# Designing a nanobody against an HPt domain-containing protein from Herbaspirillum

Target sequence: MNDNQYQHINPEPLLEAMGGDAAACRHMFGTFAQSAPATFGRLEDAIKADDAQQVKREAHSLKSMTALVGAGPLTDMLKAIEQQSRAEPPQSAQPQLPELKKLFAAVAGEVRHYVEQVGVPH

Starting nanobody, numbered sequentially rather than by an antibody scheme: QLQLVESGGGLVQAGGSMRLSCAASGSFDDFLDGWHRQAPGKQRELVAAIVVPLTAIDDSVKGRFTISRDNTKNTVYLQMNSLKVEDTAVYYCARFRITPYSSPRYWGQGTQVTVSS

Predicted starting complex, target first:
């Protein structure tokens, strides 16, 4: 059951994994906020360049971060992009880039909101 | 199926250093790896966690403890420096499957760390 008030993230799986430790959960979401935008930027650049090896690396790294914050649809898209980069010959992810950017921005915005609003002193 | 084996605990003087190791049998992909500790009379608490490239370190040990991972050895490390008596606890290695939908959990048996003044 998802009691989540967000459309694009879900803190509940990580909170459960952390044994109900809200401070630890918020800390991991904060780490996403600090690191994920740079990783997304590198992924975007790699997609535009059709650099399949770099797409594979950045999509794999970003996928782990998006799974952490419970961003299911974005995580699934990143899995697909990673698989496309492994194909023989590699399949370009340029067709997915517009939706990828839109979804990432939505996720990042909700993570930022979660970290700032739920950050009332613990 | 998945087995976690901690090592490296023991007795150490305050101010000293110690490195804990957690060897896992099986794939490391898509797991959150972490160290938790439980002091006498206290609840188990998170010390540090890693899912590359993200790490989380509890504020009480920030600057003193570092978590790292060697994927070729399926091993997660906790480097503990400037140890204090209050760091005395049983330290547990844990793995949590990373999915956006659920979080199956795996725990080691624990290793005792005792810090003497």

None of these binders has been made or tested; all structures and binding effects are predictions.

## 1. V51L, V52L, T55I and I57Y

In the binder's CDR2, V51 rests against target L68, and T55 hydrogen-bonds through its backbone to target T31. V52 and I57 only graze target S64 and H27, respectively. Are these substitutions together neutral for predicted binding?

Result: No, they are beneficial, and this mutant becomes the reference. L51 reaches target S64 as well as L68, I55 keeps the backbone bond, and L52 and Y57 make little contact. Binder S103 loses its hold on target P13 and A17. Leucine's longer reach at 51 may help, but no substitution can be credited alone.

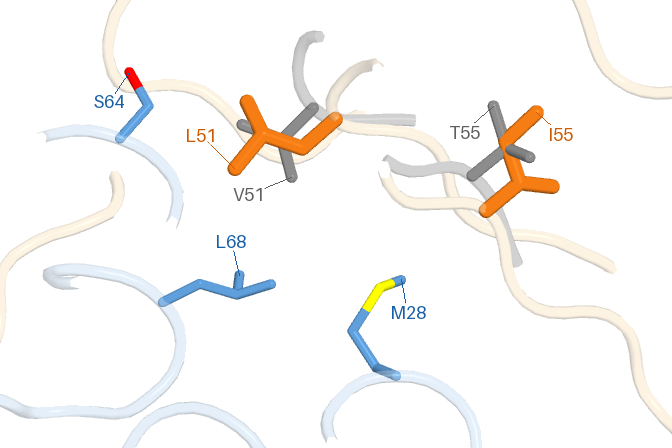
V51L and T55I, with old side chains in gray, new ones in orange, and target M28, S64 and L68 in blue. The close-ups each come from a single predicted structure, whose polar contacts are dashed; the text counts only contacts that most of the models share.

## 2. D29T, L51T, L54I and D58L

Binder D29, in CDR1, hydrogen-bonds to target H60. L51 meets target S64 and L68, L54 nestles among target M28, T31, M65 and L68, and D58 lies near the like-charged target D21. Does this mutant retain, exceed or fall short of the reference's predicted binding?

Result: It falls short. T29 and T51 make no lasting contact, and I54 keeps only target T31 and M65. These losses probably outweigh any relief from removing the charge at 58.

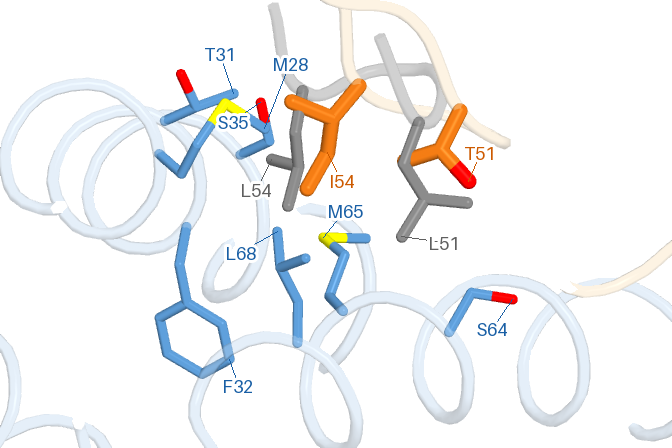
L54I and L51T with target M28, T31, F32, S64, M65 and L68.

## 3. I98V

Binder I98, in CDR3, lies against target A67 and L68. Does shortening it to valine cost predicted affinity?

Result: No, modelled affinity is preserved, and the reference stays. V98 touches the same residues, so the extra methyl group seems dispensable, although binder R105 loses its hydrogen bond to the backbone of target E16.

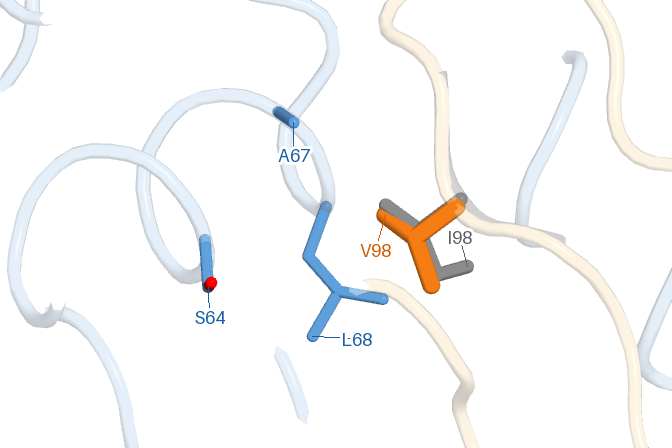
I98V with target S64, A67 and L68.

## 4. D29I and D58G

Binder D29 touches and hydrogen-bonds to target H60, while D58 sits near target D21. Is replacing both acids a gain, a loss or neutral for predicted binding?

Result: Neutral, and neither substitution is kept. I29 leans on target H60 without the hydrogen bond, G58 removes the like-charge pairing, and binder I98 leaves target A67. These effects may be small, or they may cancel.

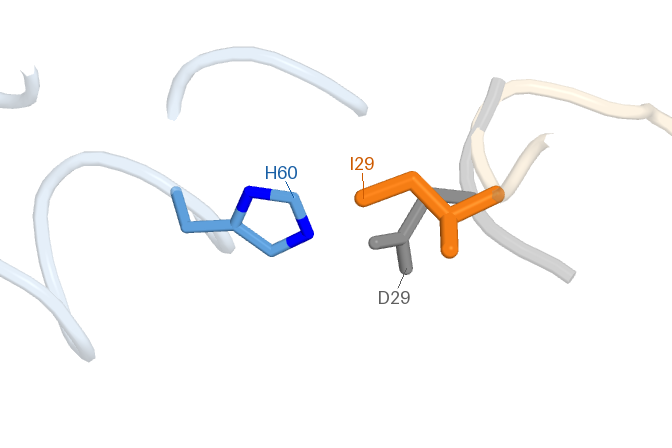
D29I beside target H60.

## 5. L54Q and S103Y

Binder L54 contacts target M28, T31, M65 and L68, while S103 in CDR3 just brushes target P13 and A17. Is this pair neutral as far as predicted binding goes?

Result: Yes, and the reference is unchanged. Q54 gives up target M65 and L68, but Y103 covers target P13, L14 and A17 and hydrogen-bonds to the L68 backbone. A gain in CDR3 plausibly offsets a loss in CDR2.

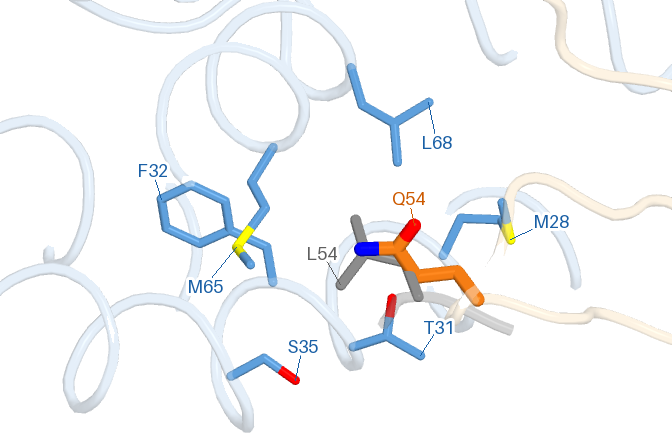
L54Q with target M28, T31, F32, S35, M65 and L68.

## 6. L32W

Binder L32, in CDR1, lightly touches target L14, M28 and L68. With tryptophan here, does predicted binding match, exceed or fall short of the reference's?

Result: It falls short. W32 presses against target M28 and L68, but binder L51 loses its own contact with L68. The large ring may crowd out a useful neighbor.

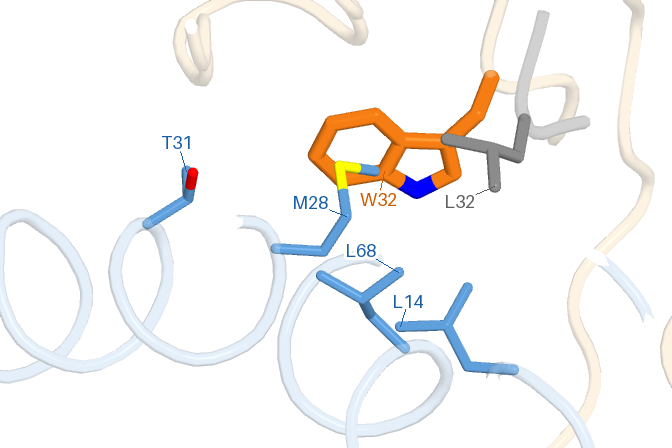
L32W with target L14, M28, T31 and L68.

## 7. I98V and Y101K

Binder I98 meets target A67 and L68, and Y101, also in CDR3, skims target P13, G72 and D76. Is this mutant expected to lose affinity?

Result: No, predicted affinity is preserved, and the reference stays. V98 keeps the same partners, and K101 only grazes target P13. The tyrosine apparently contributes little that lysine cannot.

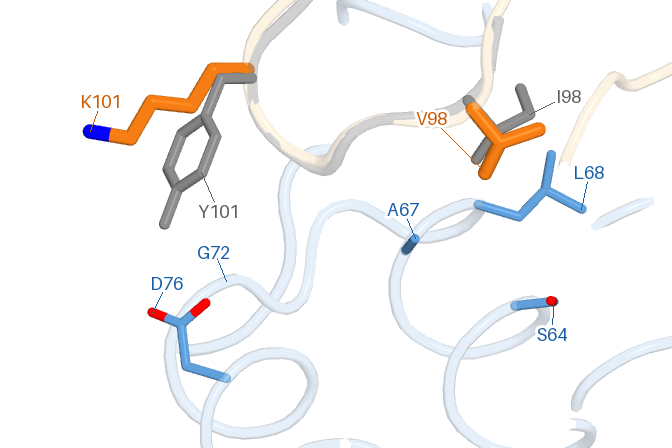
I98V and Y101K with target S64, A67, L68, G72 and D76.

## 8. P53N and I98V

Binder P53, in CDR2, sits against target M65, and I98 against target A67 and L68. Would you label the predicted effect a gain, a loss or neutral?

Result: Gain, and both substitutions enter the reference. N53 hydrogen-bonds to target S35, binder L52 settles against target S61, and V98 keeps its partners. Since I98V alone is neutral, P53N probably drives the gain, through its new bond or a backbone freed from proline.

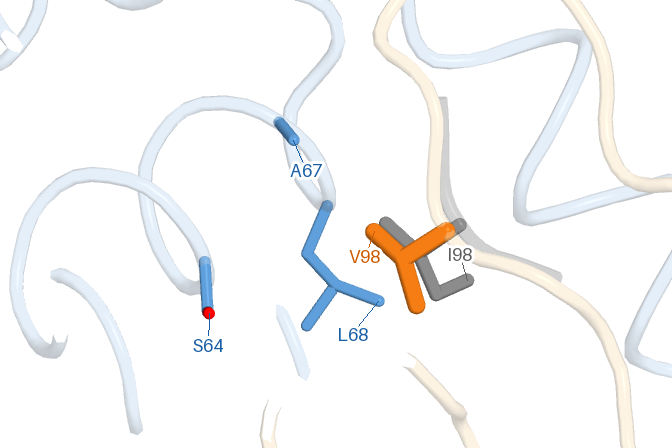
I98V with target S64, A67 and L68.

## 9. Y101I

In the new reference, binder Y101 rests on target G72. Is isoleucine a neutral substitution for predicted binding?

Result: No, it is strongly beneficial, and this mutant becomes the reference. I101 engages target P13, L14 and L68, while binder V98 releases target L68 and binder P100 releases target A67 and G70. The loop seems to shift so that a compact, branched side chain can fit this hydrophobic patch.

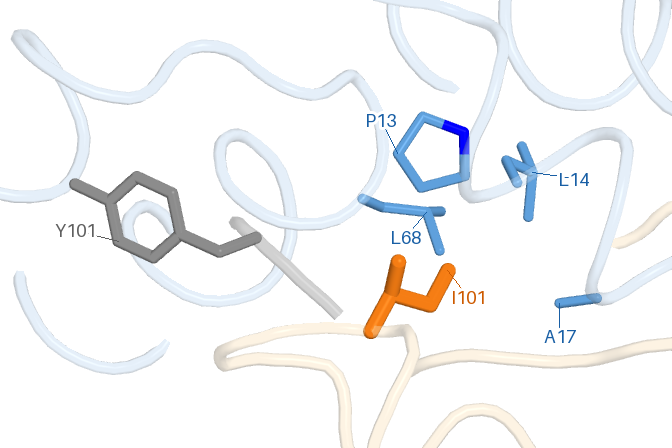
Y101I with target P13, L14, A17 and L68, the old binder overlaid on the new pose.

## 10. A49V and A56Y

In CDR2, binder A49 hardly reaches target M18 and M28, while A56 fits against target A24 and M28. Does enlarging both retain, exceed or fall short of the reference's predicted binding?

Result: It falls short. V49 now meets both methionines and Y56 adds target H27, but the binder's framework residue L46 loses target D21. The added bulk may disturb an already close fit.

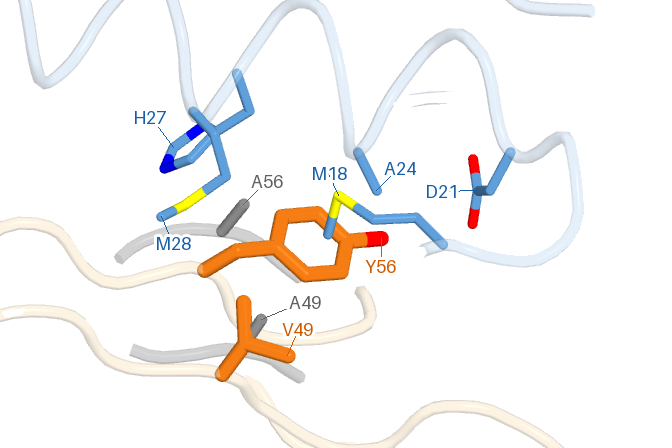
A56Y and A49V with target M18, D21, A24, H27 and M28.

## 11. A56Y

Here binder A56, which touches target A24 and M28, changes alone. Does the mutant lose predicted affinity?

Result: Yes, modelled affinity is lost. Y56 again adds target H27, while binder L46 loses target M18 and D21 and binder L32 loses target L68. Tyrosine is thus enough to do harm, perhaps by wedging the surfaces apart.

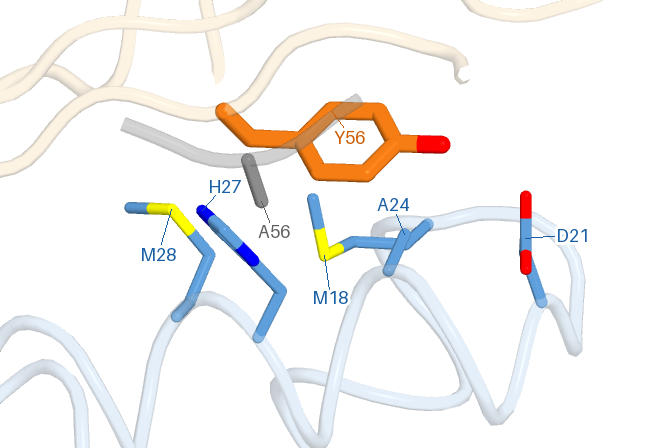
A56Y with target M18, D21, A24, H27 and M28.

## 12. L51Y

Binder L51 lies across target S64 and L68. Is tyrosine here a gain, a loss or neutral for predicted binding?

Result: A large loss. Y51 keeps both partners and hydrogen-bonds to the backbone of target S64. However, binder L52 comes off target S61 and M65, and binder L32 off target L68. The ring is probably too large to sit here without displacing its neighbors.

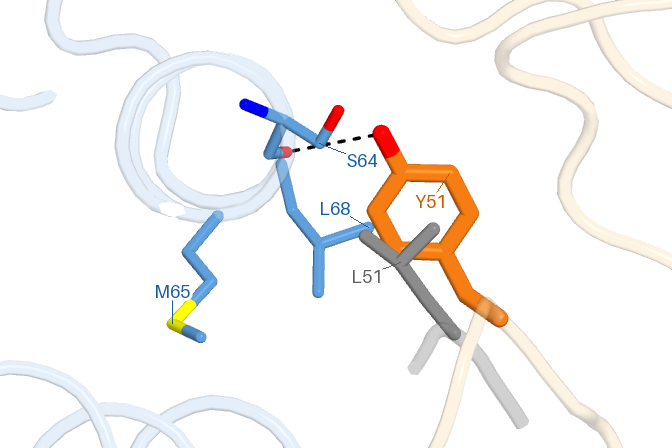
L51Y with target S64, M65 and L68.

## 13. Y57I

Binder Y57 makes only glancing contact with target A24. Is restoring the original isoleucine neutral for predicted binding?

Result: No, it is detrimental. I57 touches target H27 and bonds to it through the backbone, and binder I55 and R105 also gain contacts. Meanwhile binder L46 loses target D21, and I101 loses target L14. The contacts do not clearly explain the preference for tyrosine.

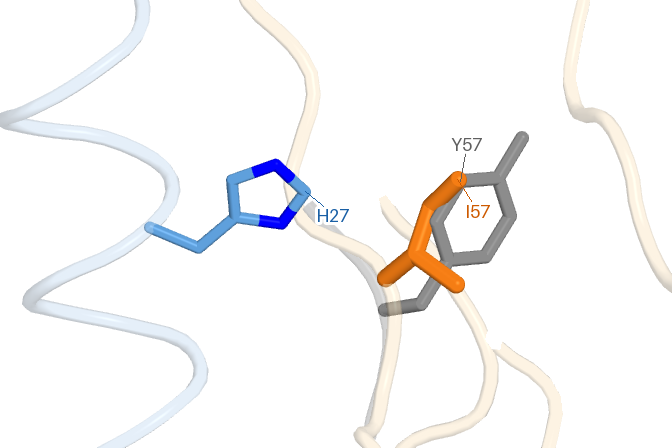
Y57I beside target H27.

## 14. D29S and I101D

Binder D29 touches target H60 and forms a backbone hydrogen bond to target S64, while I101 sits among target P13, L14 and L68. Does this mutant retain, exceed or fall short of the reference's computed binding?

Result: It falls short. S29 keeps the backbone bond and hydrogen-bonds to target H60, but D101 finds no stable partner. A charge likely suits the hydrophobic patch poorly, though the two substitutions are not tested separately.

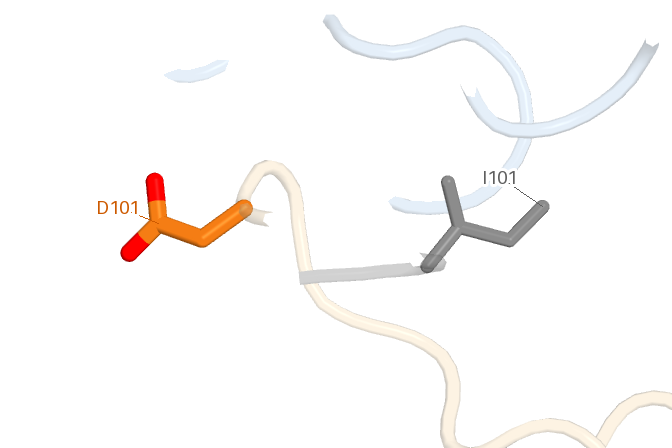
I101D, with the old binder overlaid on the new pose and no target residue near enough to draw.

## 15. D29Y, D30Y, L54W and I55Q

Binder D29 contacts target H60 and S64, and D30 brushes that same histidine. L54 lies among target T31, F32 and M65, and the I55 backbone bonds to target H27. Does this mutant lose predicted affinity?

Result: Yes, a great deal. It cannot be placed reliably on the target, so its contacts are unknown. Overcrowding by the new aromatic rings is possible, but no single substitution can be blamed.

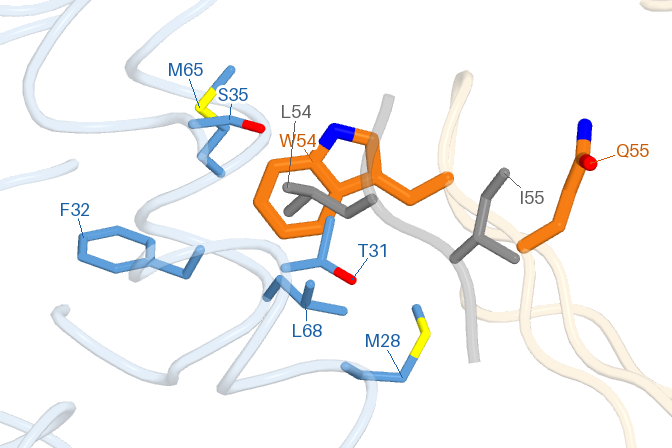
L54W and I55Q with target M28, T31, F32, S35, M65 and L68.

## 16. D29L, N53G, A56L and Y57W

Binder D29 meets target H60 and S64, and N53 bonds to target S35. A56 touches target A24 and M28, and Y57 grazes target A24. Is the predicted effect a gain, a loss or neutral?

Result: A large loss, with no trustworthy model of the complex. Removing the hydrogen-bonding side chain at 53 and enlarging 56 could both contribute, judging from earlier mutants.

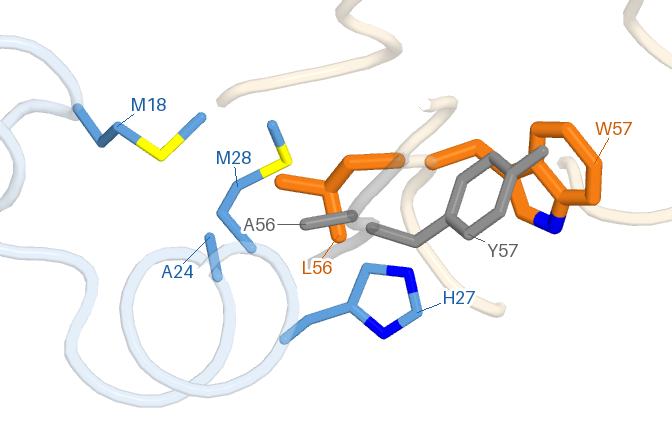
A56L and Y57W with target M18, A24, H27 and M28.

## 17. V98Y

Binder V98 rests against target A67. Is tyrosine a neutral substitution as far as predicted binding goes?

Result: No, it is detrimental. Y98 touches target S64, A67 and L68 and hydrogen-bonds to that serine, so the contacts do not explain the decline. Valine and isoleucine perform alike earlier, which suggests a preference for a modest aliphatic side chain.

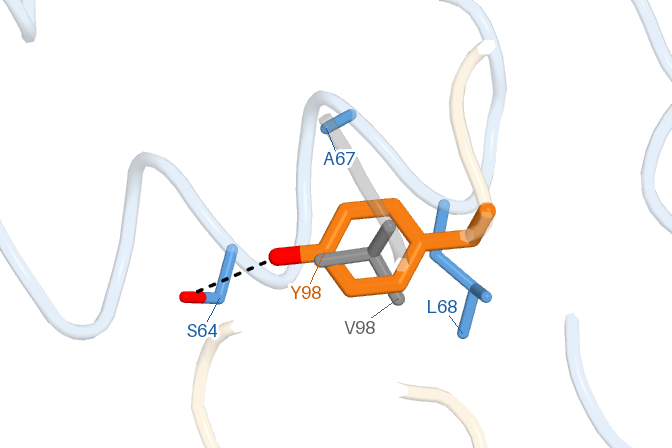
V98Y with target S64, A67 and L68.

## 18. L51I, L52S, A56S and V98T

Binder L51 covers target S64 and L68, and L52 covers target S61 and M65. A56 meets target A24 and M28, and V98 meets target A67. Does predicted binding match, exceed or fall short of the reference's?

Result: It falls far short. I51 loses target L68, T98 scarcely reaches target A67, and binder N53 no longer bonds to target S35. S52 and S56 hydrogen-bond to target S61 and H27 but give up M65 and A24. Together, the new polar bonds seem a poor exchange for nonpolar packing.

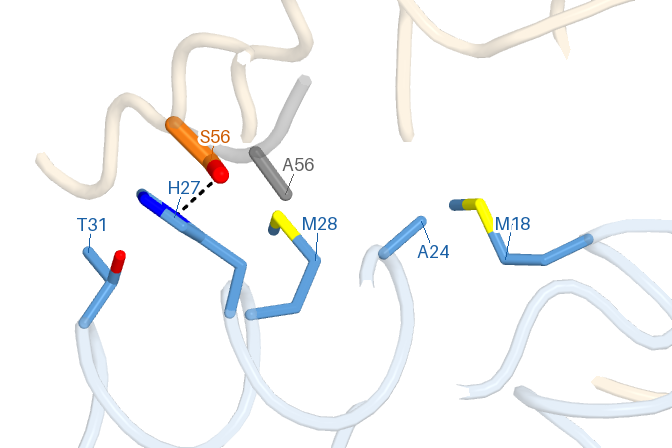
A56S with target M18, A24, H27, M28 and T31.

## 19. I101Y and S102R

Binder I101 engages target P13, L14 and L68, while its neighbor S102 has no consistent partner. Is this mutant expected to lose affinity?

Result: Yes, predicted affinity is lost. Y101 only skims target P13, G72 and D76, R102 finds no lasting contact, and binder P100 returns to target A67 and G70. This largely reverses mutant 9, making the loss of isoleucine the likely cause.

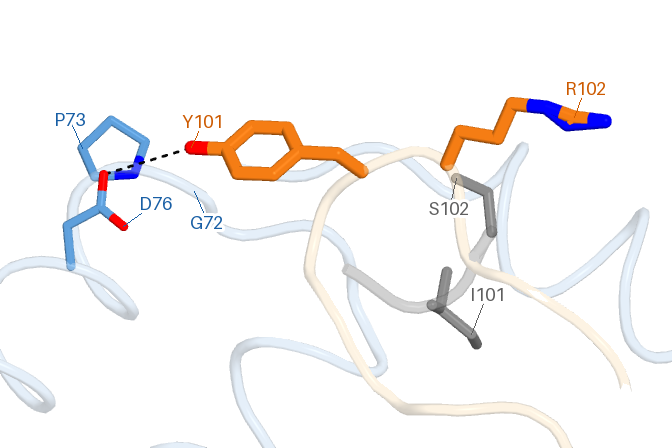
I101Y and S102R with target G72, P73 and D76, the old binder overlaid on the new pose.

## What this target wants from a binder

The best design is mutant 9, which carries V51L, V52L, P53N, T55I, I57Y, I98V and Y101I and is predicted to bind far better than the start.

Its sequence: QLQLVESGGGLVQAGGSMRLSCAASGSFDDFLDGWHRQAPGKQRELVAAILLNLIAYDDSVKGRFTISRDNTKNTVYLQMNSLKVEDTAVYYCARFRVTPISSPRYWGQGTQVTVSS

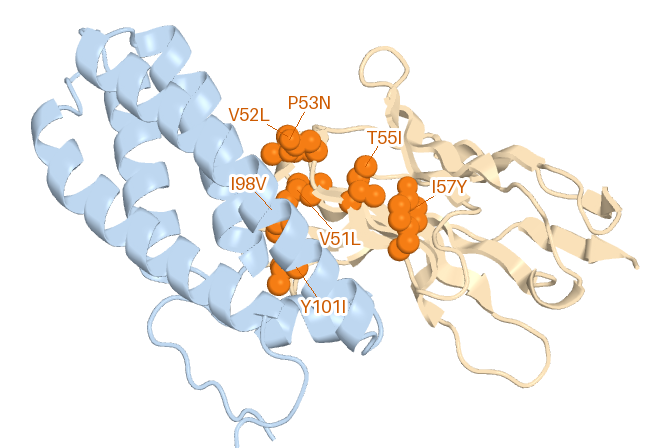
The final complex, with the target pale blue, the binder pale orange and side chains that differ from the start as orange spheres.

The predictions favor medium-sized aliphatic side chains against the target's largely nonpolar helices. The clearest case is binder I101 on target P13, L14 and L68. Elsewhere in CDR3, valine or isoleucine at 98 suits target A67, and F96, never varied, covers target A17.

In CDR2, the favored design places L51 on target S64 and L68, L52 on target S61 and M65, and L54 on target T31, F32 and M65, although 52 and 54 are never changed alone. The predictions also favor asparagine at 53 to hydrogen-bond with target S35, a small alanine at 56 against target A24 and M28, and, for unclear reasons, tyrosine over isoleucine at 57. The acids at binder positions 29 and 58 appear replaceable, at least together.

The predictions argue against large aromatic rings at binder positions 32, 51, 56, 98 and 101. Less directly, they also disfavor an acid at 101 and several polar replacements of nonpolar contacts at once. An added contact or hydrogen bond does not ensure better predicted binding, especially when neighboring residues lose their own hold.